Q: The target is a putative tail fiber protein from unclassified Caudoviricetes: MSVLLKNNARTTLATAISSVDTLIRVRVGHGDMFPTPTKPEEWFPVTIEDESGNIEVCRASLRNGDAISVQRGAEGSQARAFIAGAAVELRLTAGALADLKGMGGAGKLLLNITDAKLEGQ

The starting binder is a nanobody: QVQLVESGGGLVQAGGSLRLSCTASGYDIRNFVMAWYRQAPGKERELVAAINPFGGTDYADSVKGRFTISRDNTKNTVSLQMDSLKPEDTAVYYCNARLFDFDTGEEYHFWGQGTQVTVSS

The two are predicted to dock like this:
Amino acid sequence: MSVLLKNNARTTLATAISSVDTLIRVRVGHGDMFPTPTKPEEWFPVTIEDESGNIEVCRASLRNGDAISVQRGAEGSQARAFIAGAAVELRLTAGALADLKGMGGAGKLLLNITDAKLEGQ
Amino acid sequence: QVQLVESGGGLVQAGGSLRLSCTASGYDIRNFVMAWYRQAPGKERELVAAINPFGGTDYADSVKGRFTISRDNTKNTVSLQMDSLKPEDTAVYYCNARLFDFDTGEEYHFWGQGTQVTVSS
Repeated sequence: MSVLLKNNARTTLATAISSVDTLIRVRVGHGDMFPTPTKPEEWFPVTIEDESGNIEVCRASLRNGDAISVQRGAEGSQARAFIAGAAVELRLTAGALADLKGMGGAGKLLLNITDAKLEGQ
Repeated sequence: QVQLVESGGGLVQAGGSLRLSCTASGYDIRNFVMAWYRQAPGKERELVAAINPFGGTDYADSVKGRFTISRDNTKNTVSLQMDSLKPEDTAVYYCNARLFDFDTGEEYHFWGQGTQVTVSS
């Protein structure tokens, strides 16, 4: 897997979603704040949060303009319904950080391999 | 064009079981959100169960614990196992498929022609 990150990717849902919807739509013109996966291994995290503080973490695999394809209920969160206006943000999640650590090359391992190492690599 | 064909409807006594099946042709349903809806005479069509490409499900409160939706992408089918049937479950049951095509930007909604389920007391 190859996580994509982008600064200041935050917006709101343009349309409500149910717990099974795998398409989310963000405000018109706001989709370009988010990465565009071009390969099957590329993804980015998406967090959805409403005014009541309900939070869901999703994994995005495709984007066309303001439409984003997501796997719901990722990283131990629960898929649920959200109304339009819920916050939609790219946040650095534990899964995204773990994916970045898994990208470590031989140079990083050389710094650590001679002894016991703390890593997901 | 996607075509959806339902089967498995019929007459059953209260407390009995039926298994509905919906077979798609024309497109691979792997990426579709699949659902079963039902409509009793004089009532609005209502969602019964839905399943997304990742196996996430949602059910109407009236059928939770009695009905189970499943999909088999290798056979291009979605099924609804209906147990502990009640006269209130009598309706025409419709298969539904939804997809957003991220290459073209097109949204697709397809309906089957329906299969009658009649639960006698």

How does it sit?

A: Every structure and outcome here is predicted, not measured. Numbering is sequential along each chain, with no antibody scheme. In the binder's CDR2, N52 hydrogen-bonds to the backbone of target loop residue V20, and F54 rests on target T22 and Q71. In CDR3, F100 and F102 lie on the target's strands, while R98 and E107 form salt bridges with target D21 and R25, respectively.

Q: Does V33L strengthen the binder's hold?

A: Yes, predicted binding strengthens, making this mutant the running best. In CDR1, valine only grazes target V20 and T22, whereas leucine packs against V20. Its extra reach probably improves the hydrophobic fit.

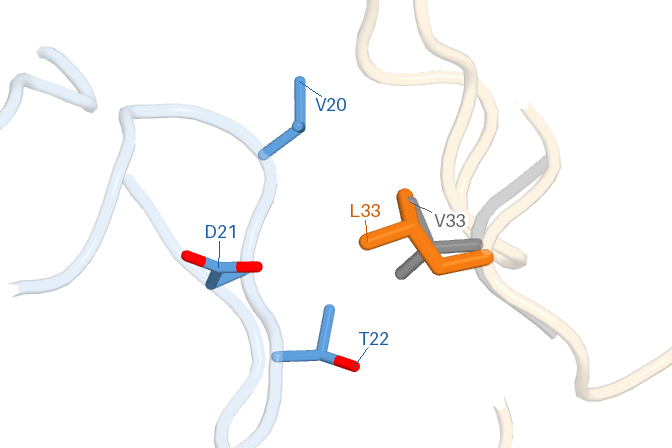
V33L beside target V20, D21 and T22, with the old side chain gray, the new one orange and target residues blue. The close-ups each come from a single predicted structure, whose polar contacts are dashed; the description keeps to bonds found in a majority of the models.

Q: Will the target be bound less tightly after F54Y/T104E?

A: Yes, far less tightly in the prediction, with no reliable pose. A hydroxyl joins the ring that meets target T22 and Q71, and a charge appears where CDR3 brushes target N64. Either could be responsible.

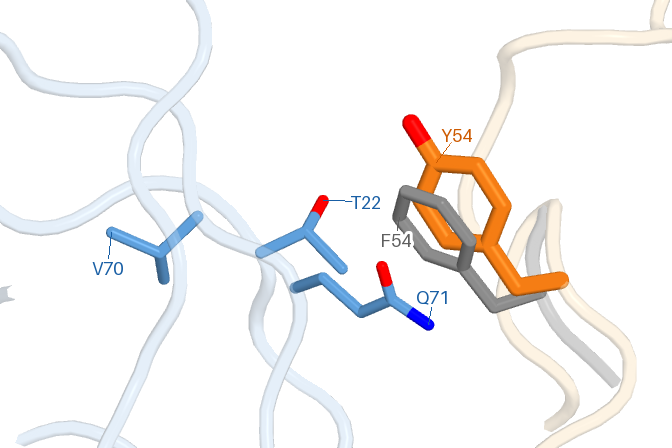
F54Y, overlaid on the earlier pose, with target T22, V70 and Q71.

Q: Would you keep F54Y/G56Y/G105Y or drop it?

A: Drop it; predicted binding suffers badly, and no placement is convincing. The binder's glycines skim target V20 and N64, respectively. Tyrosines might crowd those spots or restrict the loops, but F54 changes too.

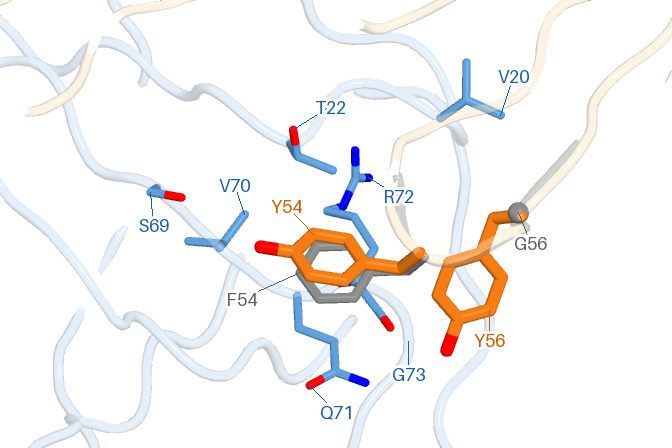
F54Y/G56Y on the earlier pose, near target V20, T22 and S69 through G73.

Q: Does R98Y/F100R reduce how well the binder holds on?

A: Yes, the modelled hold is greatly reduced, leaving the pose uncertain. In the running best, R98 only brushes target D21, while F100 covers target L23 and A67. A charge may suit that nonpolar patch poorly, though neither edit is isolated.

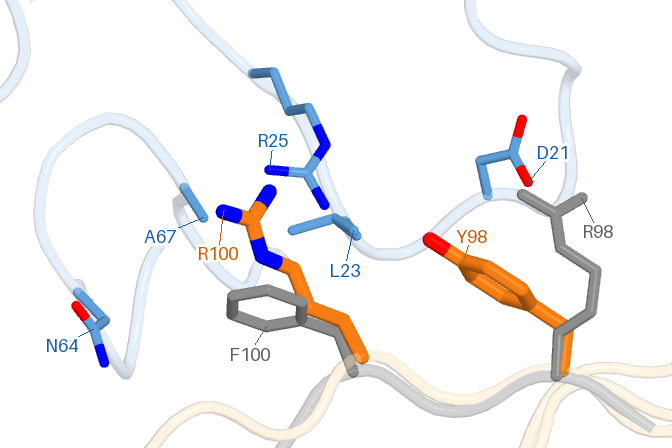
R98Y/F100R on the earlier pose, with target D21, L23, R25, N64 and A67.

Q: Which way does F102L/E107Y shift affinity?

A: Downward; predicted affinity drops steeply, without a dependable pose. The mutant gives up both a ring spread across the target's strands and the charge paired with target R25, and either loss could matter.

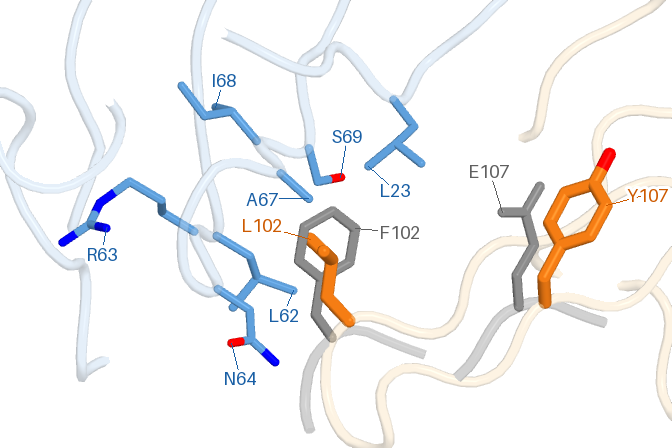
F102L/E107Y with target L23, L62 through N64 and A67 through S69.

Q: Does P53E/F54Y/E107D strengthen binding?

A: No, computed binding gets much weaker, and the binder finds no clear placement. The edits replace a rigid proline near target T22, alter the neighboring ring and shorten the acid facing target R25. Their effects can't be separated here.

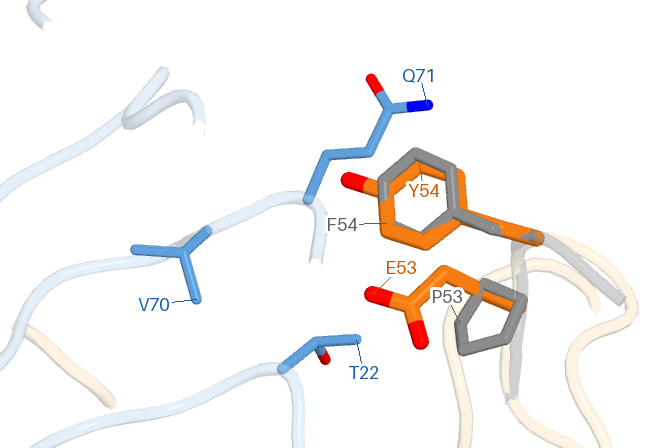
P53E/F54Y on the earlier pose, with target T22, V70 and Q71.

Q: Will the hold be looser after F54N/E107D?

A: Yes, it is predicted to be far looser, with no trustworthy pose. Asparagine offers target T22 and Q71 much less packing surface than phenylalanine, though the shorter acid may contribute too.

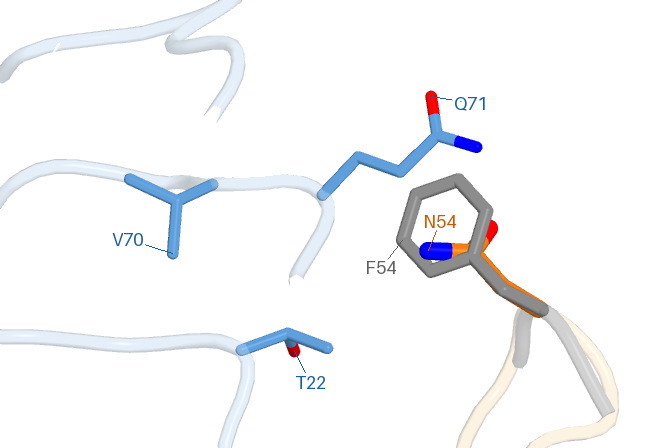
F54N on the earlier pose, beside target T22, V70 and Q71.

Q: Would you keep or drop L33Y?

A: Drop it; expected binding suffers severely, and the pose becomes unreliable. Leucine fits against target V20, so the likely problem is a ring too bulky for that space.

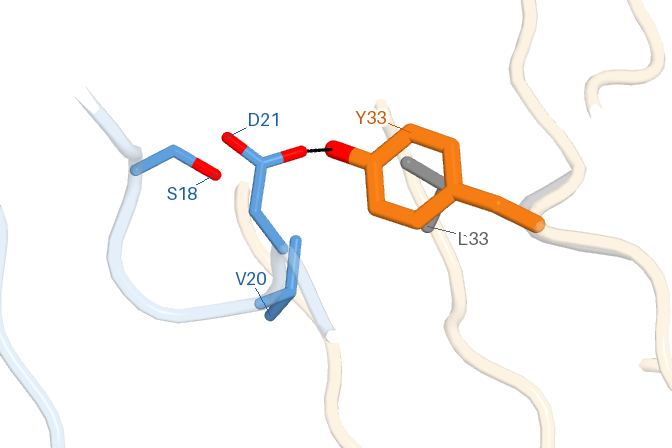
L33Y near target S18, V20 and D21.

Q: Does E107D alone reduce the hold?

A: Yes, the predicted hold is reduced. Both glutamate and aspartate form the salt bridge with target R25, so the contacts don't explain the loss. Perhaps the shorter side chain reaches less comfortably.

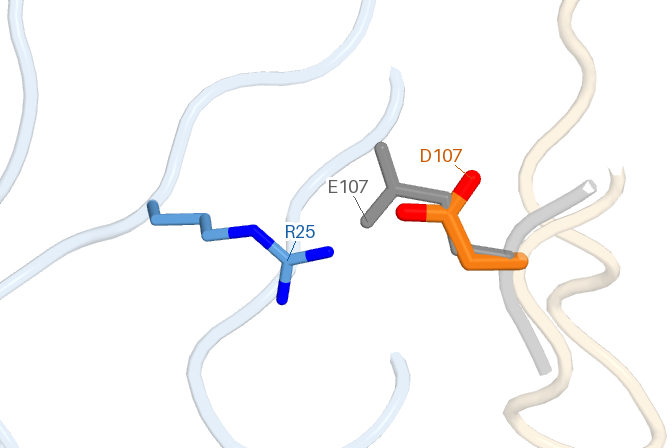
E107D opposite target R25.

Q: Predict the direction in which F102L alone shifts affinity.

A: Downward; affinity likely drops sharply, and no pose is convincing. F102 lies against target L23, L62, R63, A67, I68 and S69, with a backbone hydrogen bond to target N64. Leucine is also hydrophobic, so the ring's broad, flat shape seems to matter.

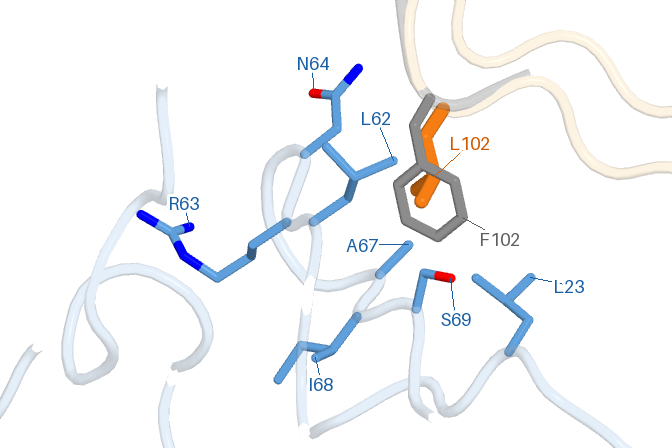
F102L among target L23, L62 through N64 and A67 through S69.

Q: Does D58E/D103E strengthen the hold?

A: Yes, modelled binding strengthens, and both edits join V33L in the running best. In CDR2, E58 keeps its packing against target V20 and adds a hydrogen bond to target S18. Binder position 103 just grazes target N64 either way. That points to the longer reach of E58, without isolating it.

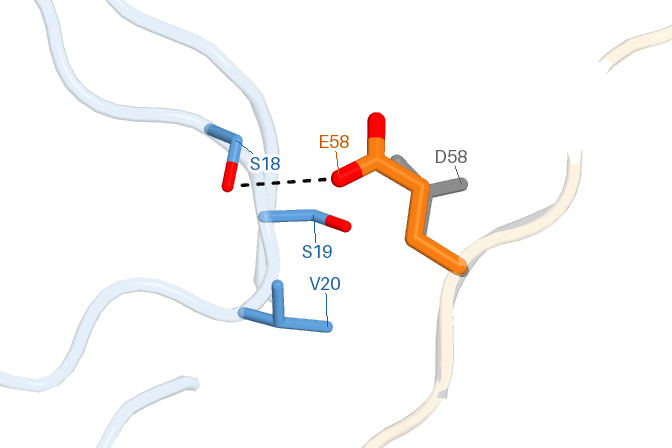
D58E beside target S18, S19 and V20.

Q: Will the target be bound less tightly after F54Y/F100I?

A: Yes, much less tightly by prediction, with placement uncertain. Branched isoleucine may cover target L23 and A67 less well than a ring does, but the hydroxyl added near target T22 and Q71 could also be responsible.

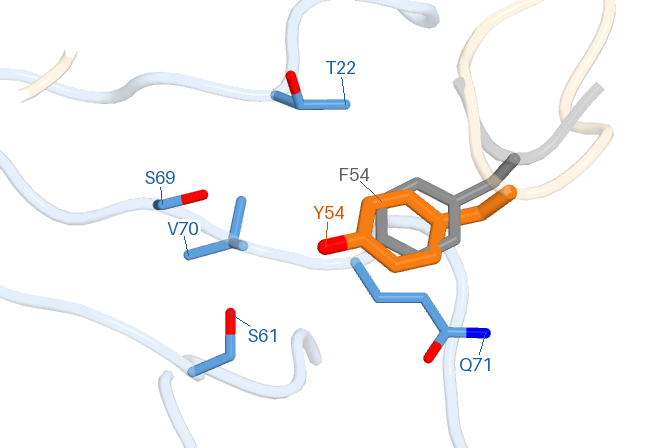
F54Y with target T22, S61, S69, V70 and Q71.

Q: Would you keep L33Q/F54Y/E107D or drop it?

A: Drop it; predicted binding suffers greatly. Yet Q33 still meets target V20, Y54 rests on target T22 and Q71, and D107 pairs with target R25, so the contacts leave the loss unexplained. E107D costs less by itself, suggesting that another edit contributes.

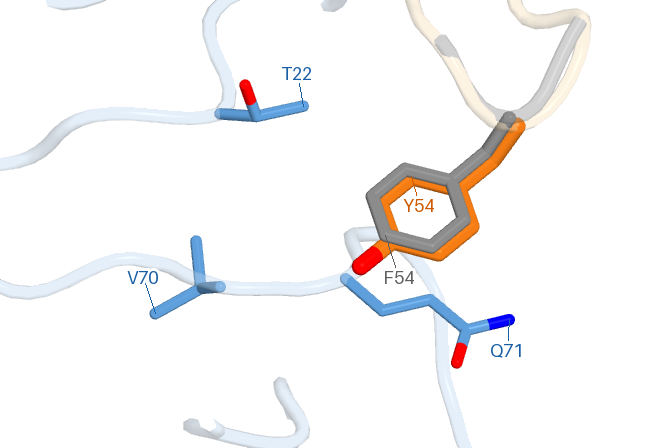
F54Y beside target T22, V70 and Q71.

Q: Does L33Q/P53K/L99G reduce the hold?

A: No, the computed hold becomes firmer, and all three edits enter the running best. Q33 retains leucine's packing against target V20 and adds a hydrogen bond to target D21. Where P53 only skims target T22, K53 hydrogen-bonds to target S69. Binder position 99 has no lasting target contact before or after, but neighboring R98 regains its salt bridge with target D21, perhaps because glycine lets CDR3 adjust. No single edit can take the credit.

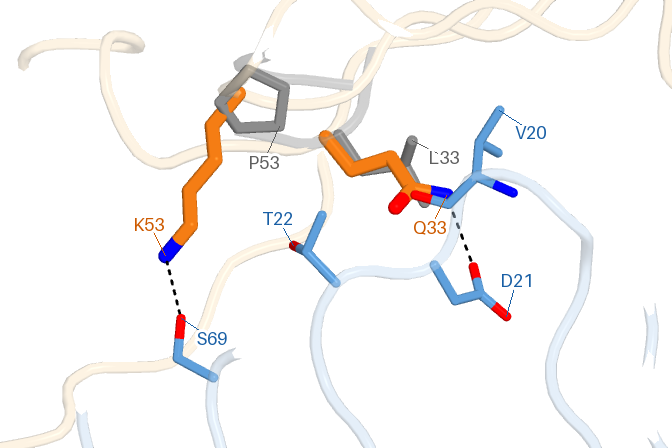
L33Q/P53K with target V20, D21, T22 and S69.

Q: In which direction does E107S shift affinity?

A: Downward; expected affinity falls a long way, with no reliable pose. Serine is short and neutral, so it cannot form glutamate's salt bridge with target R25, which probably explains the fall.

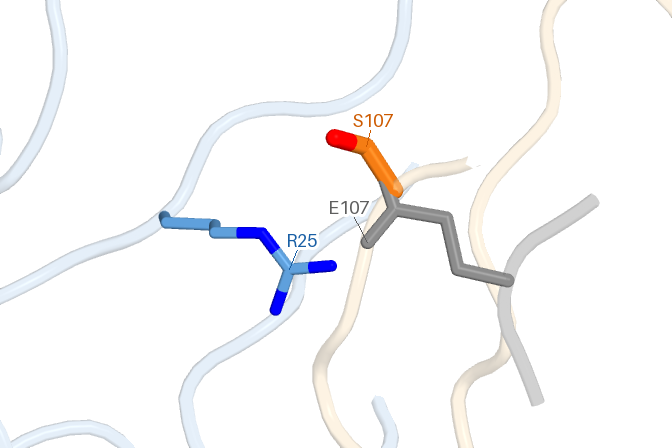
E107S on the earlier pose, opposite target R25.

Q: Which design is best overall?

A: The one carrying V33Q/P53K/D58E/L99G/D103E: QVQLVESGGGLVQAGGSLRLSCTASGYDIRNFQMAWYRQAPGKERELVAAINKFGGTEYADSVKGRFTISRDNTKNTVSLQMDSLKPEDTAVYYCNARGFDFETGEEYHFWGQGTQVTVSS

It is predicted to bind far better than the start, and its interface is modelled with confidence.

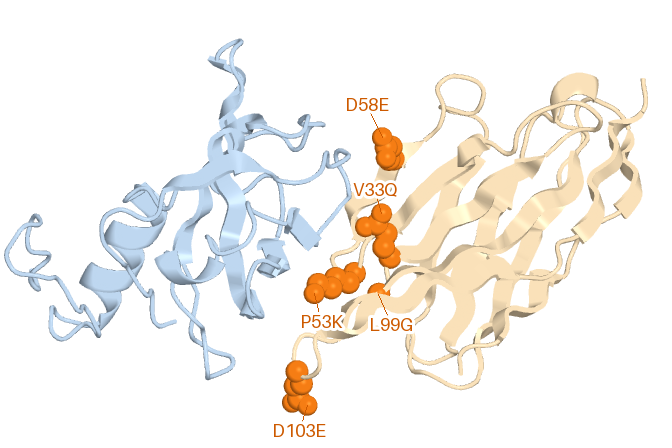
The whole final complex, with the target pale blue, the binder pale orange and side chains that differ from the start as orange spheres.

Q: What does this target want from a binder?

A: Along the target's strands, the predictions favor a flat aromatic ring at binder position 102 and a long acid at 107 to meet target R25. Single edits argue against leucine at the first and aspartate or serine at the second. They also favor keeping binder F54 over target T22, V70 and Q71, and F100 over target L23 and A67. Every mutant replacing either fares far worse, although always alongside other edits.

Around the target loop, the favored arrangement has binder N52 bonded to the backbone of target V20 and R98 paired with target D21. Binder position 33 suits a medium-sized side chain against target V20: leucine, or glutamine in the company of K53 and G99, but not bulky tyrosine.

Long polar side chains at binder positions 53 and 58 are favored as parts of combined edits. K53 reaches target S69, and E58 rests on target V20, though its hydrogen bond to target S18 is absent from the final model. Overall, the predictions favor preserving the interface phenylalanines and salt bridges while adding reach around them.